The binder covers the exposed edge of a β-sheet in an IclR-ED domain-containing protein from Actinomycetes, along with the largely hydrophobic helix surfaces on either side of it.

Target sequence: MPLYCTAIGKALLAHSDPATIDRILTGPLPRRTPRTIVAPGLLRTQLDNVLDQGVAYEYEESAPGIVCLAAAILDGTEPVAAVSVTGPATRFRPESHATPVQAAAAGVASILARRVMPNVSAPSLMG

Starting binder: DATFRLEVEETDDGVTATIIREDGDRERSYSLHLPNVRRAAVYRDPENDAITLSGWARDPDGNDVTVSVMVLLDARFDV

Here is the predicted structure of the unmutated complex.
Amino acid sequence: MPLYCTAIGKALLAHSDPATIDRILTGPLPRRTPRTIVAPGLLRTQLDNVLDQGVAYEYEESAPGIVCLAAAILDGTEPVAAVSVTGPATRFRPESHATPVQAAAAGVASILARRVMPNVSAPSLMG
Amino acid sequence: DATFRLEVEETDDGVTATIIREDGDRERSYSLHLPNVRRAAVYRDPENDAITLSGWARDPDGNDVTVSVMVLLDARFDV
Repeated sequence: MPLYCTAIGKALLAHSDPATIDRILTGPLPRRTPRTIVAPGLLRTQLDNVLDQGVAYEYEESAPGIVCLAAAILDGTEPVAAVSVTGPATRFRPESHATPVQAAAAGVASILARRVMPNVSAPSLMG
Repeated sequence: DATFRLEVEETDDGVTATIIREDGDRERSYSLHLPNVRRAAVYRDPENDAITLSGWARDPDGNDVTVSVMVLLDARFDV
């Protein structure tokens, strides 16, 4: 899955070091759909929004008919994983799931920081 | 450098994803329970050096959704 046009990829990439971001954004950015964002400046703006909002969105950028949200799981400041929800563009409203997805990602990150081994339940998809 | 892997267990009411961090000789694990997720599958994403869990769920509005957890196999983001 391409990092620049998927919600998971944007969530991970936003937390990556600037050299990694620059390398991805100055490399090839093939258009996957008419909605794929391939302008490096716009992608940098999207990644800044991810840092500000804590969640990344994708509206039919990697494939037609799908929309997604994702949040990165951080070990300290480094992205190590991400959780995401993907649904049909016709009905699914990814914005309504932002809080539970962020909470799930933050819960795992908090456990990693404490260095303990408990179970963490994702907030329900019910938002 | 730390590395990560993903283990998956199907339960009666969902799926438990266990993220395992290996840091030298130490190993720690953290479980994330994904309620109401079904038909989970794990696949490798070699393009990103990652393992992904994907499963199906129905959101409160009745949409069929895919819930995913992607874990980078190396703590460094090498693509």

All structures and outcomes here are computed, and the rankings express predicted interface quality that no experiment has tested.

At the start, the binder's sixth strand pairs with the target's edge strand, residues 66, 68, 70 and 72 making backbone hydrogen bonds to target T86, S84, A82 and V80. On one side, binder M70 and F77 meet a greasy patch around target L3, I8 and L12. On the other, binder Y30 lies against the helix bearing target I111, and binder R21 forms a salt bridge with target D75. Each variant is compared with the baseline, the best design so far. Mutations always refer to the binder.

## Variant 1: positions 26 and 71

What happens with R26F in the third strand and V71M in the sixth?

The pair is predicted to be neutral, and the baseline stays. F26 removes a positive charge near target R115 but finds no steady contact. M71 only grazes target V80 and A81, where valine rested against A81. Binder R28 gains a salt bridge to target D75, so small gains and losses may cancel.

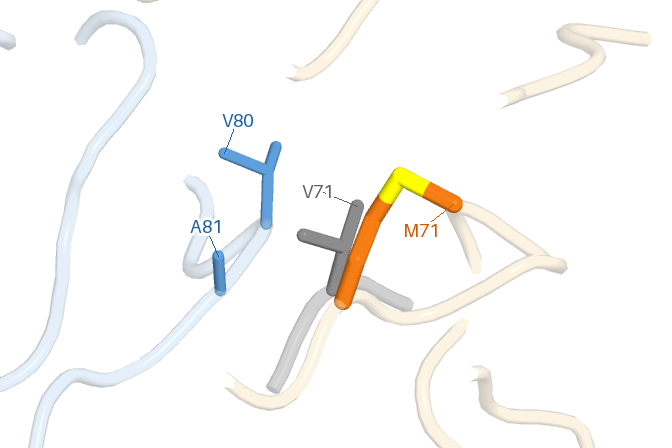
V71M beside target V80 and A81, with the old side chain gray, the new one orange and target residues blue. Here and below, any dashes link polar atoms that lie close in one sampled model; the text counts only contacts that most of the models share.

## Variant 2: positions 33 and 66

How do H33P in the third strand and T66I in the sixth fare?

This variant ranks better, and both mutations enter the baseline. P33 gives up histidine's faint contact with the target, while I66 keeps the backbone bond to target T86. Nearby, binder Y30 moves from target L112 toward G107 and V108, and binder R21 settles against target D75. The benefit may be indirect, since neither new side chain adds a contact.

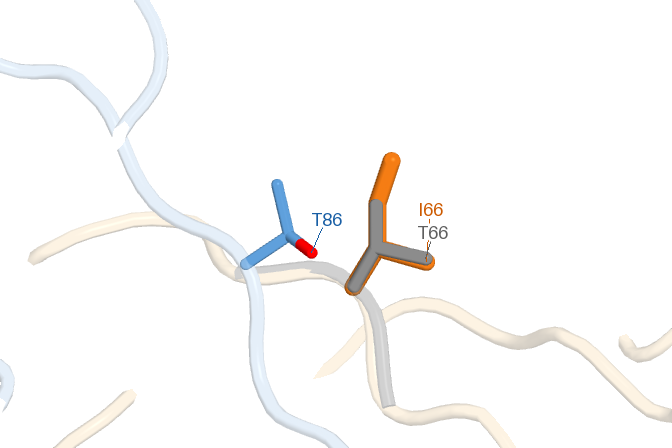
T66I next to target T86.

## Variant 3: positions 4, 25, 76 and 77

What follows from F4Y in the first strand and the loop mutations D25R, R76V and F77L?

The ranking holds level, and none is kept. Y4 adds a hydrogen bond to target D75, and L77 reaches target L13 as well as the L3 and L12 that phenylalanine covered. R25 and V76 make no lasting contact. Extra contacts alone do not guarantee a gain.

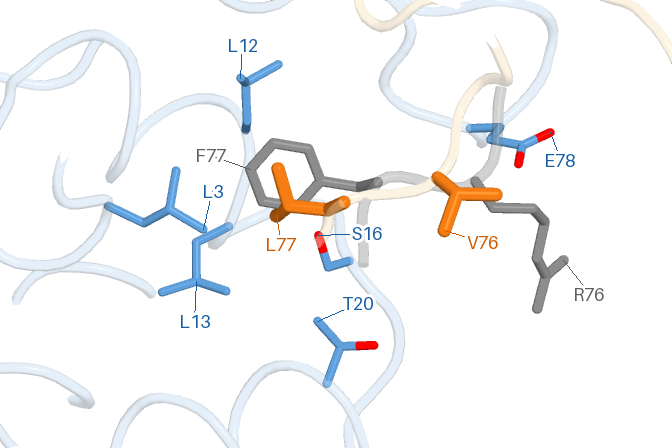
F77L and R76V with target L3, L12, L13 and E78.

## Variant 4: positions 21, 27 and 64

How does the design respond to the strand mutations R21Y, E27I and D64K?

It ranks worse, so the baseline stands. Uncharged Y21 loses arginine's salt bridge to target D75 and its packing against L112. Position 27 stays clear of the target, and position 64 still only skims target G87 and P88, making the lost arginine the likeliest cause.

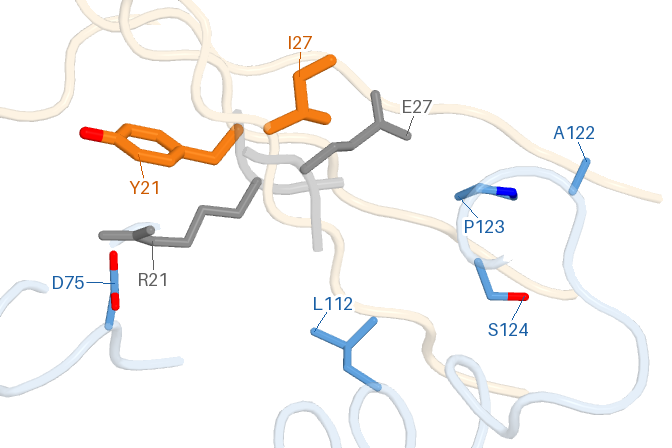
R21Y and E27I, with target D75 and L112 among the residues drawn.

## Variant 5: positions 25, 61 and 70

What do the loop mutations D25E and D61N do together with M70K in the pairing strand?

They are predicted to be deleterious and are dropped. K70 keeps the backbone bond to target A82 and the contact with I8, but loses target M1. A charged amine probably suits this greasy patch poorly. The loop changes cost only a faint contact between position 61 and target R91.

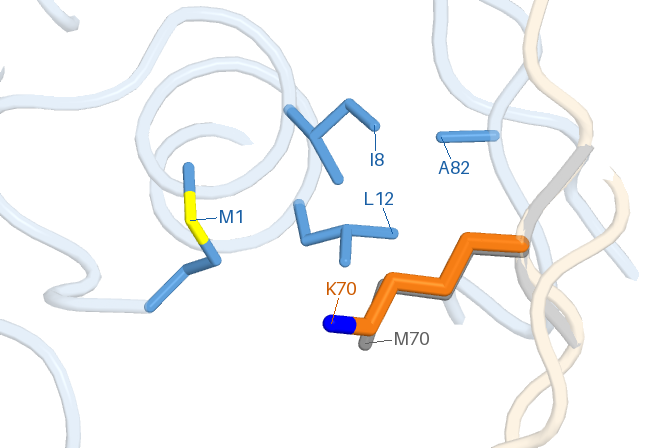
M70K among target M1, I8, L12 and A82.

## Variant 6: positions 59, 68 and 70

What about D59Y in the fifth strand, with S68D and M70W in the sixth?

The combination ranks worse and is set aside. Y59 trades a hydrogen bond to target H97 for packing against V85, H97 and M126. D68 adds a hydrogen bond to target S84, and W70 extends to target L12. However, binder N63 loses target R91 and binder L72 loses target L12. Lost polar bonds, crowding by tryptophan or the new negative charge could each be responsible.

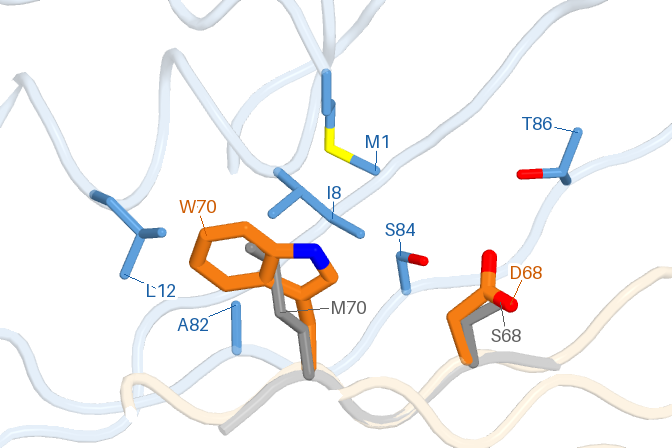
M70W and S68D with target M1, I8, L12, A82, S84 and T86.

## Variant 7: positions 70 and 71

How do the neighbouring mutations M70I and V71E turn out?

They rank far worse, and neither is kept. I70 retains target I8 and the backbone bond to A82 but no longer reaches M1. E71, like valine, only brushes target V80 and A81. These modest changes do not explain so large a drop, though a carboxylate beside nonpolar residues may be costly to shield from water.

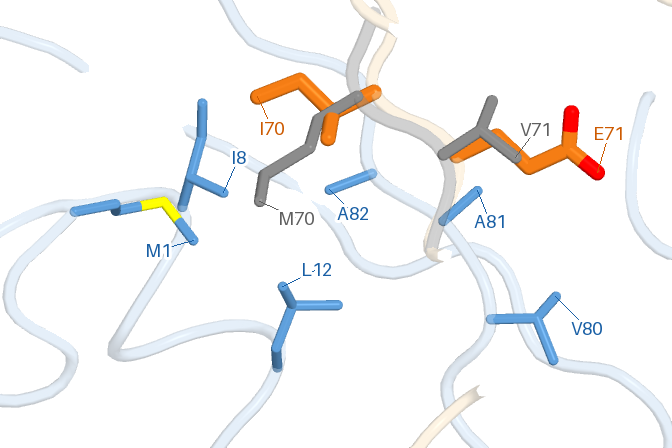
M70I and V71E with target M1, I8, V80, A81 and A82.

## Variant 8: positions 4, 29, 68 and 76

What is the effect of F4M, S29F and S68T in the strands, plus R76S in a loop?

The set is predicted to be neutral and is not adopted. T68 keeps its backbone bond to target S84 and adds packing against I8, while F29 finds target P118. M4 holds target V80 but lets go of D75, and S76 remains at the fringe. The substitutions seem tolerated together.

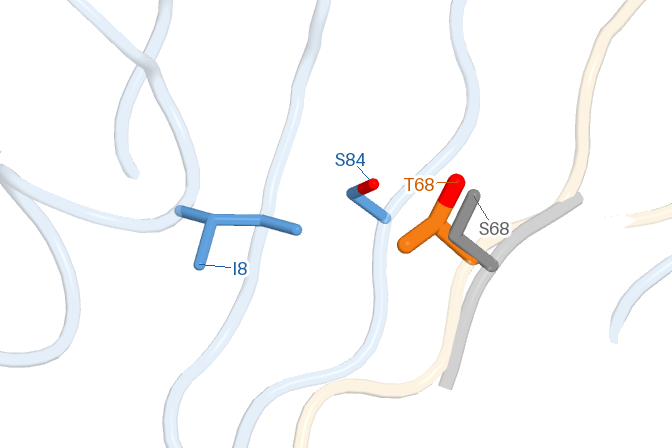
S68T beside target I8 and S84.

## Variant 9: positions 27 and 67

Where do E27M in the third strand and V67L in the sixth leave the design?

It ranks about the same, leaving the baseline in place. M27 makes no steady contact. The longer L67 reaches target V85 and M126, where valine only skimmed S84, but binder V65 loses target T86. There appears to be room for leucine, with no clear reward.

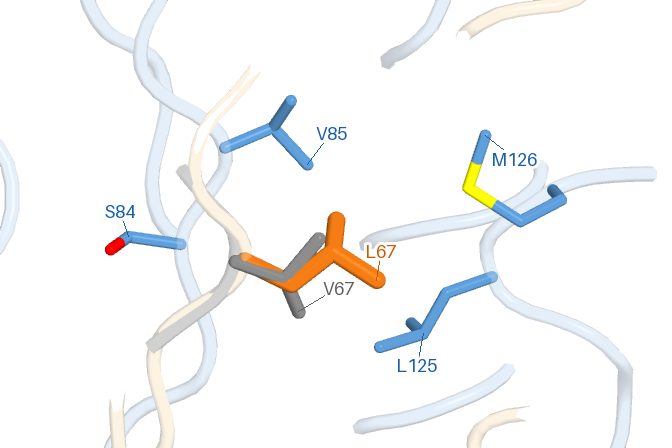
V67L with target S84, V85, L125 and M126.

## Variant 10: positions 21, 69 and 75

What comes of R21L and V69I in the strands, with A75K in a loop?

The predicted effect is deleterious, so all are discarded. L21 cannot form the salt bridge to target D75, and binder F4 also loses target D75 and V80. I69 and K75 remain marginal contacts. As with R21Y, the result suggests that this site wants arginine's charge and reach.

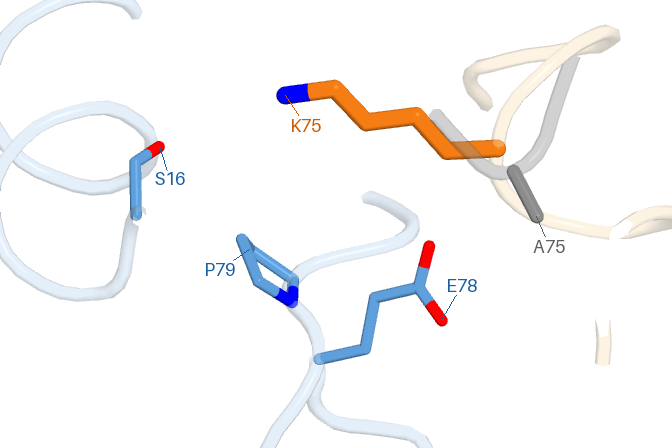
A75K near target S16, E78 and P79.

## Variant 11: positions 4 and 30

How does F4Y fare when paired with Y30L in the third strand?

This pair ranks worse and is not kept. L30 holds target V108 and I111 and gains L112, but leaves G107, where the absence of a side chain can let a flat ring lie close to the helix. Y4 now contacts only target V80. Since F4Y appeared in a neutral variant earlier, Y30L is the stronger suspect.

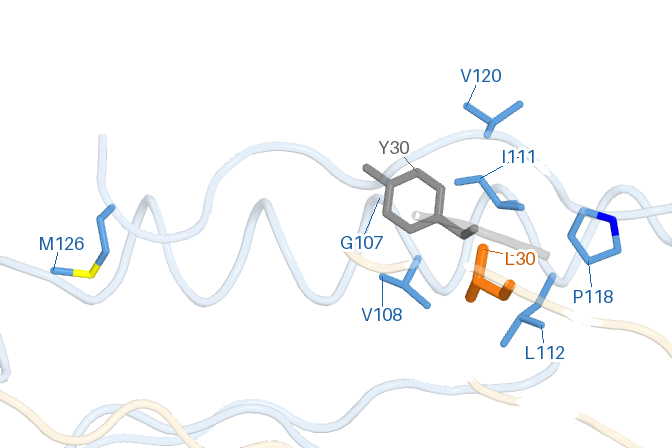
Y30L against target G107, V108, I111 and L112.

## Variant 12: positions 65 and 76

What changes with V65Y in the pairing strand and R76H in a loop?

The ranking is essentially unchanged, as is the baseline. Y65 keeps target V85 and F92 and exchanges T86 for H97, while binder D59 loses its packing against that histidine. H76 gains a hydrogen bond to target E78. The larger ring seems to redistribute contacts without improving them.

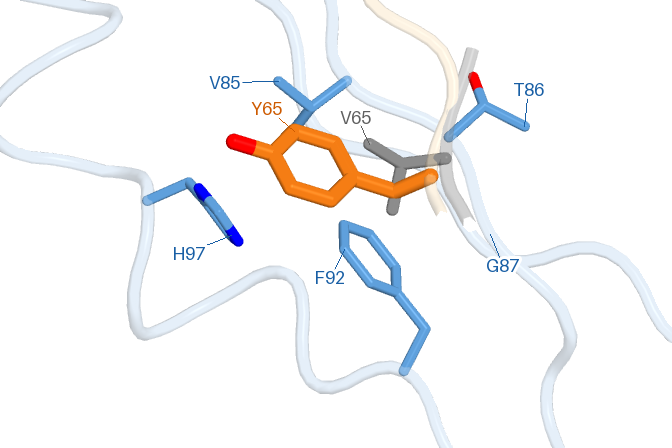
V65Y among target V85, T86, F92 and H97.

## Variant 13: positions 30 and 63

What if Y30L is combined with N63G in the sixth strand?

The variant ranks worse and is dropped. The binder shifts on the target, with L30 meeting target V108 and L112 but losing G107 and I111. G63 gives up asparagine's hydrogen bond to target R91 and its packing against R91 and F92. Either loss could matter, although both leucine variants at position 30 have now fallen behind.

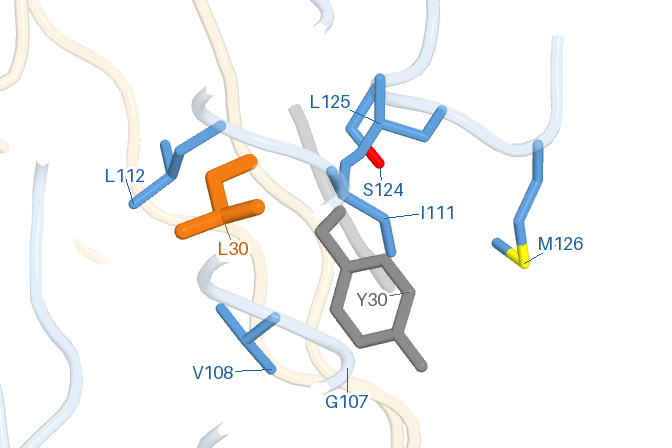
Y30L with target G107, V108, I111 and L112.

## Variant 14: positions 27, 28 and 68

How do E27F and R28E in the third strand work with S68N?

Together they are predicted to be deleterious, and the baseline remains. E28 might be expected to attract target R115, yet only grazes it, whereas arginine lay against it. F27 merely brushes target M117. N68 adds a hydrogen bond to target S84, as D68 did, again in a variant that falls behind. No single cause can be isolated.

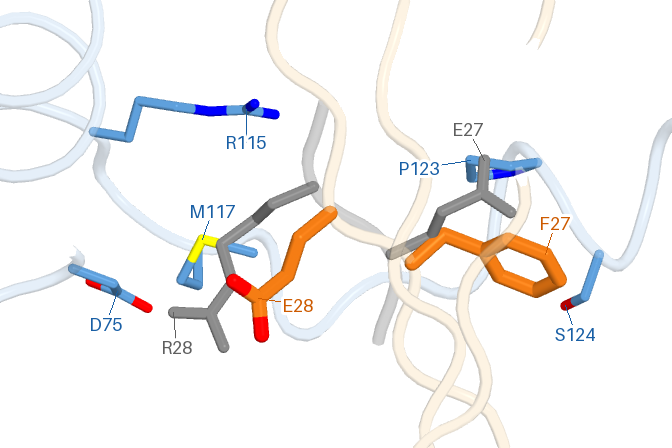
R28E and E27F with target D75, R115 and M117, the old binder laid onto the new pose.

## Variant 15: positions 19, 67, 69 and 78

What results from the strand mutations I19M, V67A and V69L, plus D78I in a loop?

The design ranks worse, and none is retained. M19 rests against target A81, replacing isoleucine's scattered light contacts. A67 and L69 touch the target only lightly, and I78 loses a faint contact with target R23. Binder F4 and Y30 lose target D75 and G107, respectively. Removing strand-favoring, β-branched side chains may unsettle the sheet, but the contacts give no clear answer.

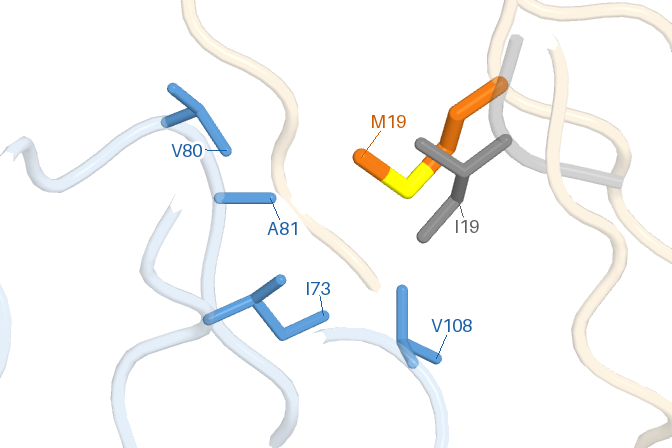
I19M with target I73, V80, A81 and V108.

## Variant 16: positions 30 and 64

What do Y30W and D64E, both in strands, bring?

They are predicted to be neutral and are not carried forward. The binder repositions, and W30 spreads across target I73, D75, V80, V108 and A109, leaving G107 and I111. E64 stays peripheral. Tryptophan's broad surface may make up for the lost contacts in a way leucine cannot.

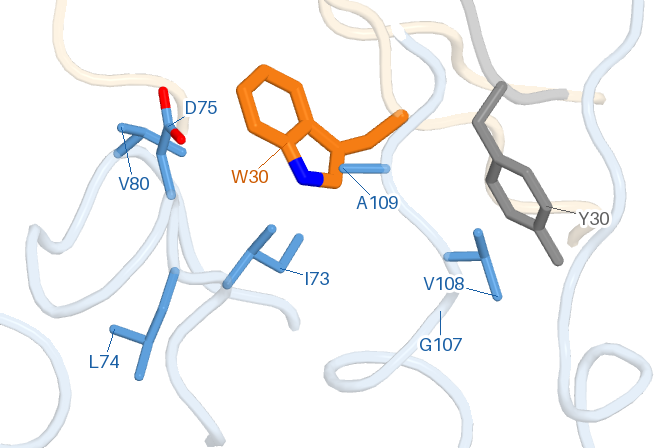
Y30W among target I73, D75, V80, G107, V108 and A109.

## Variant 17: positions 68, 70 and 79

How do S68R and M70F in the pairing strand fare with V79L at the C-terminus?

This variant ranks better and becomes the baseline. Both strand residues keep their backbone bonds. R68 lays its long chain against target I8 and hydrogen-bonds to T86. F70 keeps target M1 and I8 and adds L12. L79, replacing a valine with no steady contact, meets target L3 and L12 and makes a backbone bond to R23. Fuller coverage of the greasy patch is a plausible reason, with the credit unresolved among the mutations.

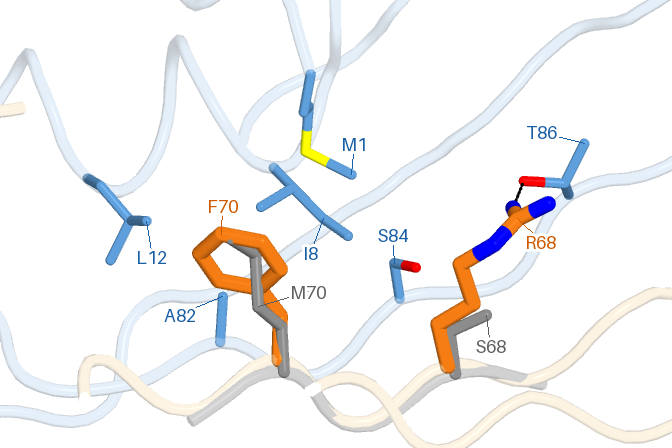
M70F and S68R with target M1, I8, L12, A82, S84 and T86.

## Variant 18: positions 32, 58, 66 and 75

What happens with the strand mutations L32R, R58E and I66T, plus A75K?

The ranking stays about level, so none is adopted. The binder shifts, and R32 replaces leucine's light contacts with packing against target I73, A106 and G107 and a hydrogen bond to the A105 backbone. Binder F4 loses target D75 and V80, perhaps offsetting this. E58 and K75 make no steady contact, and T66 preserves the backbone bond to target T86.

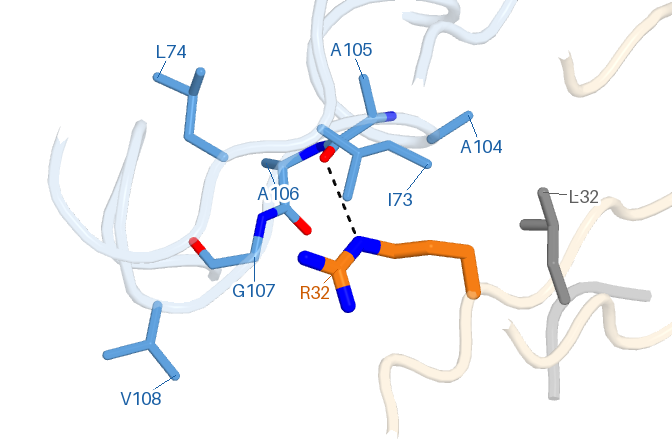
L32R with target I73, A105, A106 and G107.

## Variant 19: positions 1, 40, 43 and 77

What is the outcome of the loop mutations D1H, A40P and F77L, with Y43E in the fourth strand?

The set is predicted to be beneficial and is carried forward. In this baseline F77 has no steady contact, whereas L77 nestles against target L3, L12 and L13. Binder L79 in turn loses target L3 and R23. F77L was part of a neutral variant when phenylalanine already touched this patch, so its value may depend on its neighbours. The other mutations make no steady contact but could act through the fold.

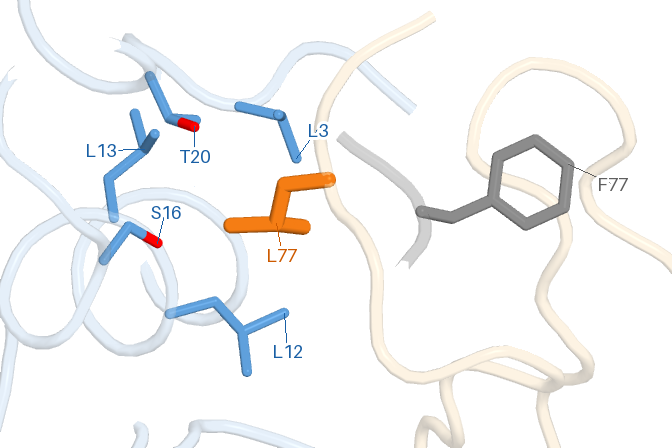
F77L with target L3, L12, L13, S16 and T20, the old binder laid onto the new pose.

## What the predictions favor

The best design overall carries D1H, H33P, A40P, Y43E, T66I, S68R, M70F, F77L and V79L. It ranks far better than the start, and its interface is predicted with confidence.

Final binder: HATFRLEVEETDDGVTATIIREDGDRERSYSLPLPNVRRPAVERDPENDAITLSGWARDPDGNDVIVRVFVLLDARLDL

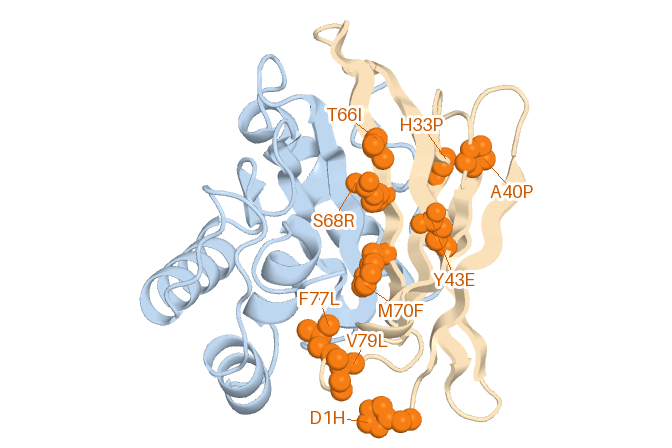
The whole final complex, with the target pale blue, the binder pale orange and side chains that differ from the start as orange spheres.

The predictions favor an intact pairing of binder residues 66, 68, 70 and 72 with the target's edge strand. Over target M1, L3, I8, L12 and L13, they favor well-fitted hydrophobic side chains, with phenylalanine at binder position 70 and leucine at 77, supported by an arginine at 68 that spans target I8 and T86. Across the sheet, they favor arginine at binder position 21 for target D75 and an aromatic ring at 30 for the helix around target V108. Binder D59, N63 and V65 hold the end near target R91, F92 and H97, while binder D45, E47 and N48 hydrogen-bond to the backbone of target M1.

Because mutations come in groups, the cautions are inferences. The predictions disfavor replacing binder R21 with an uncharged residue, shrinking Y30 to leucine, and placing lysine or tryptophan at 70 or aspartate or asparagine at 68. Above all, they argue against combining isoleucine at 70 with glutamate at 71.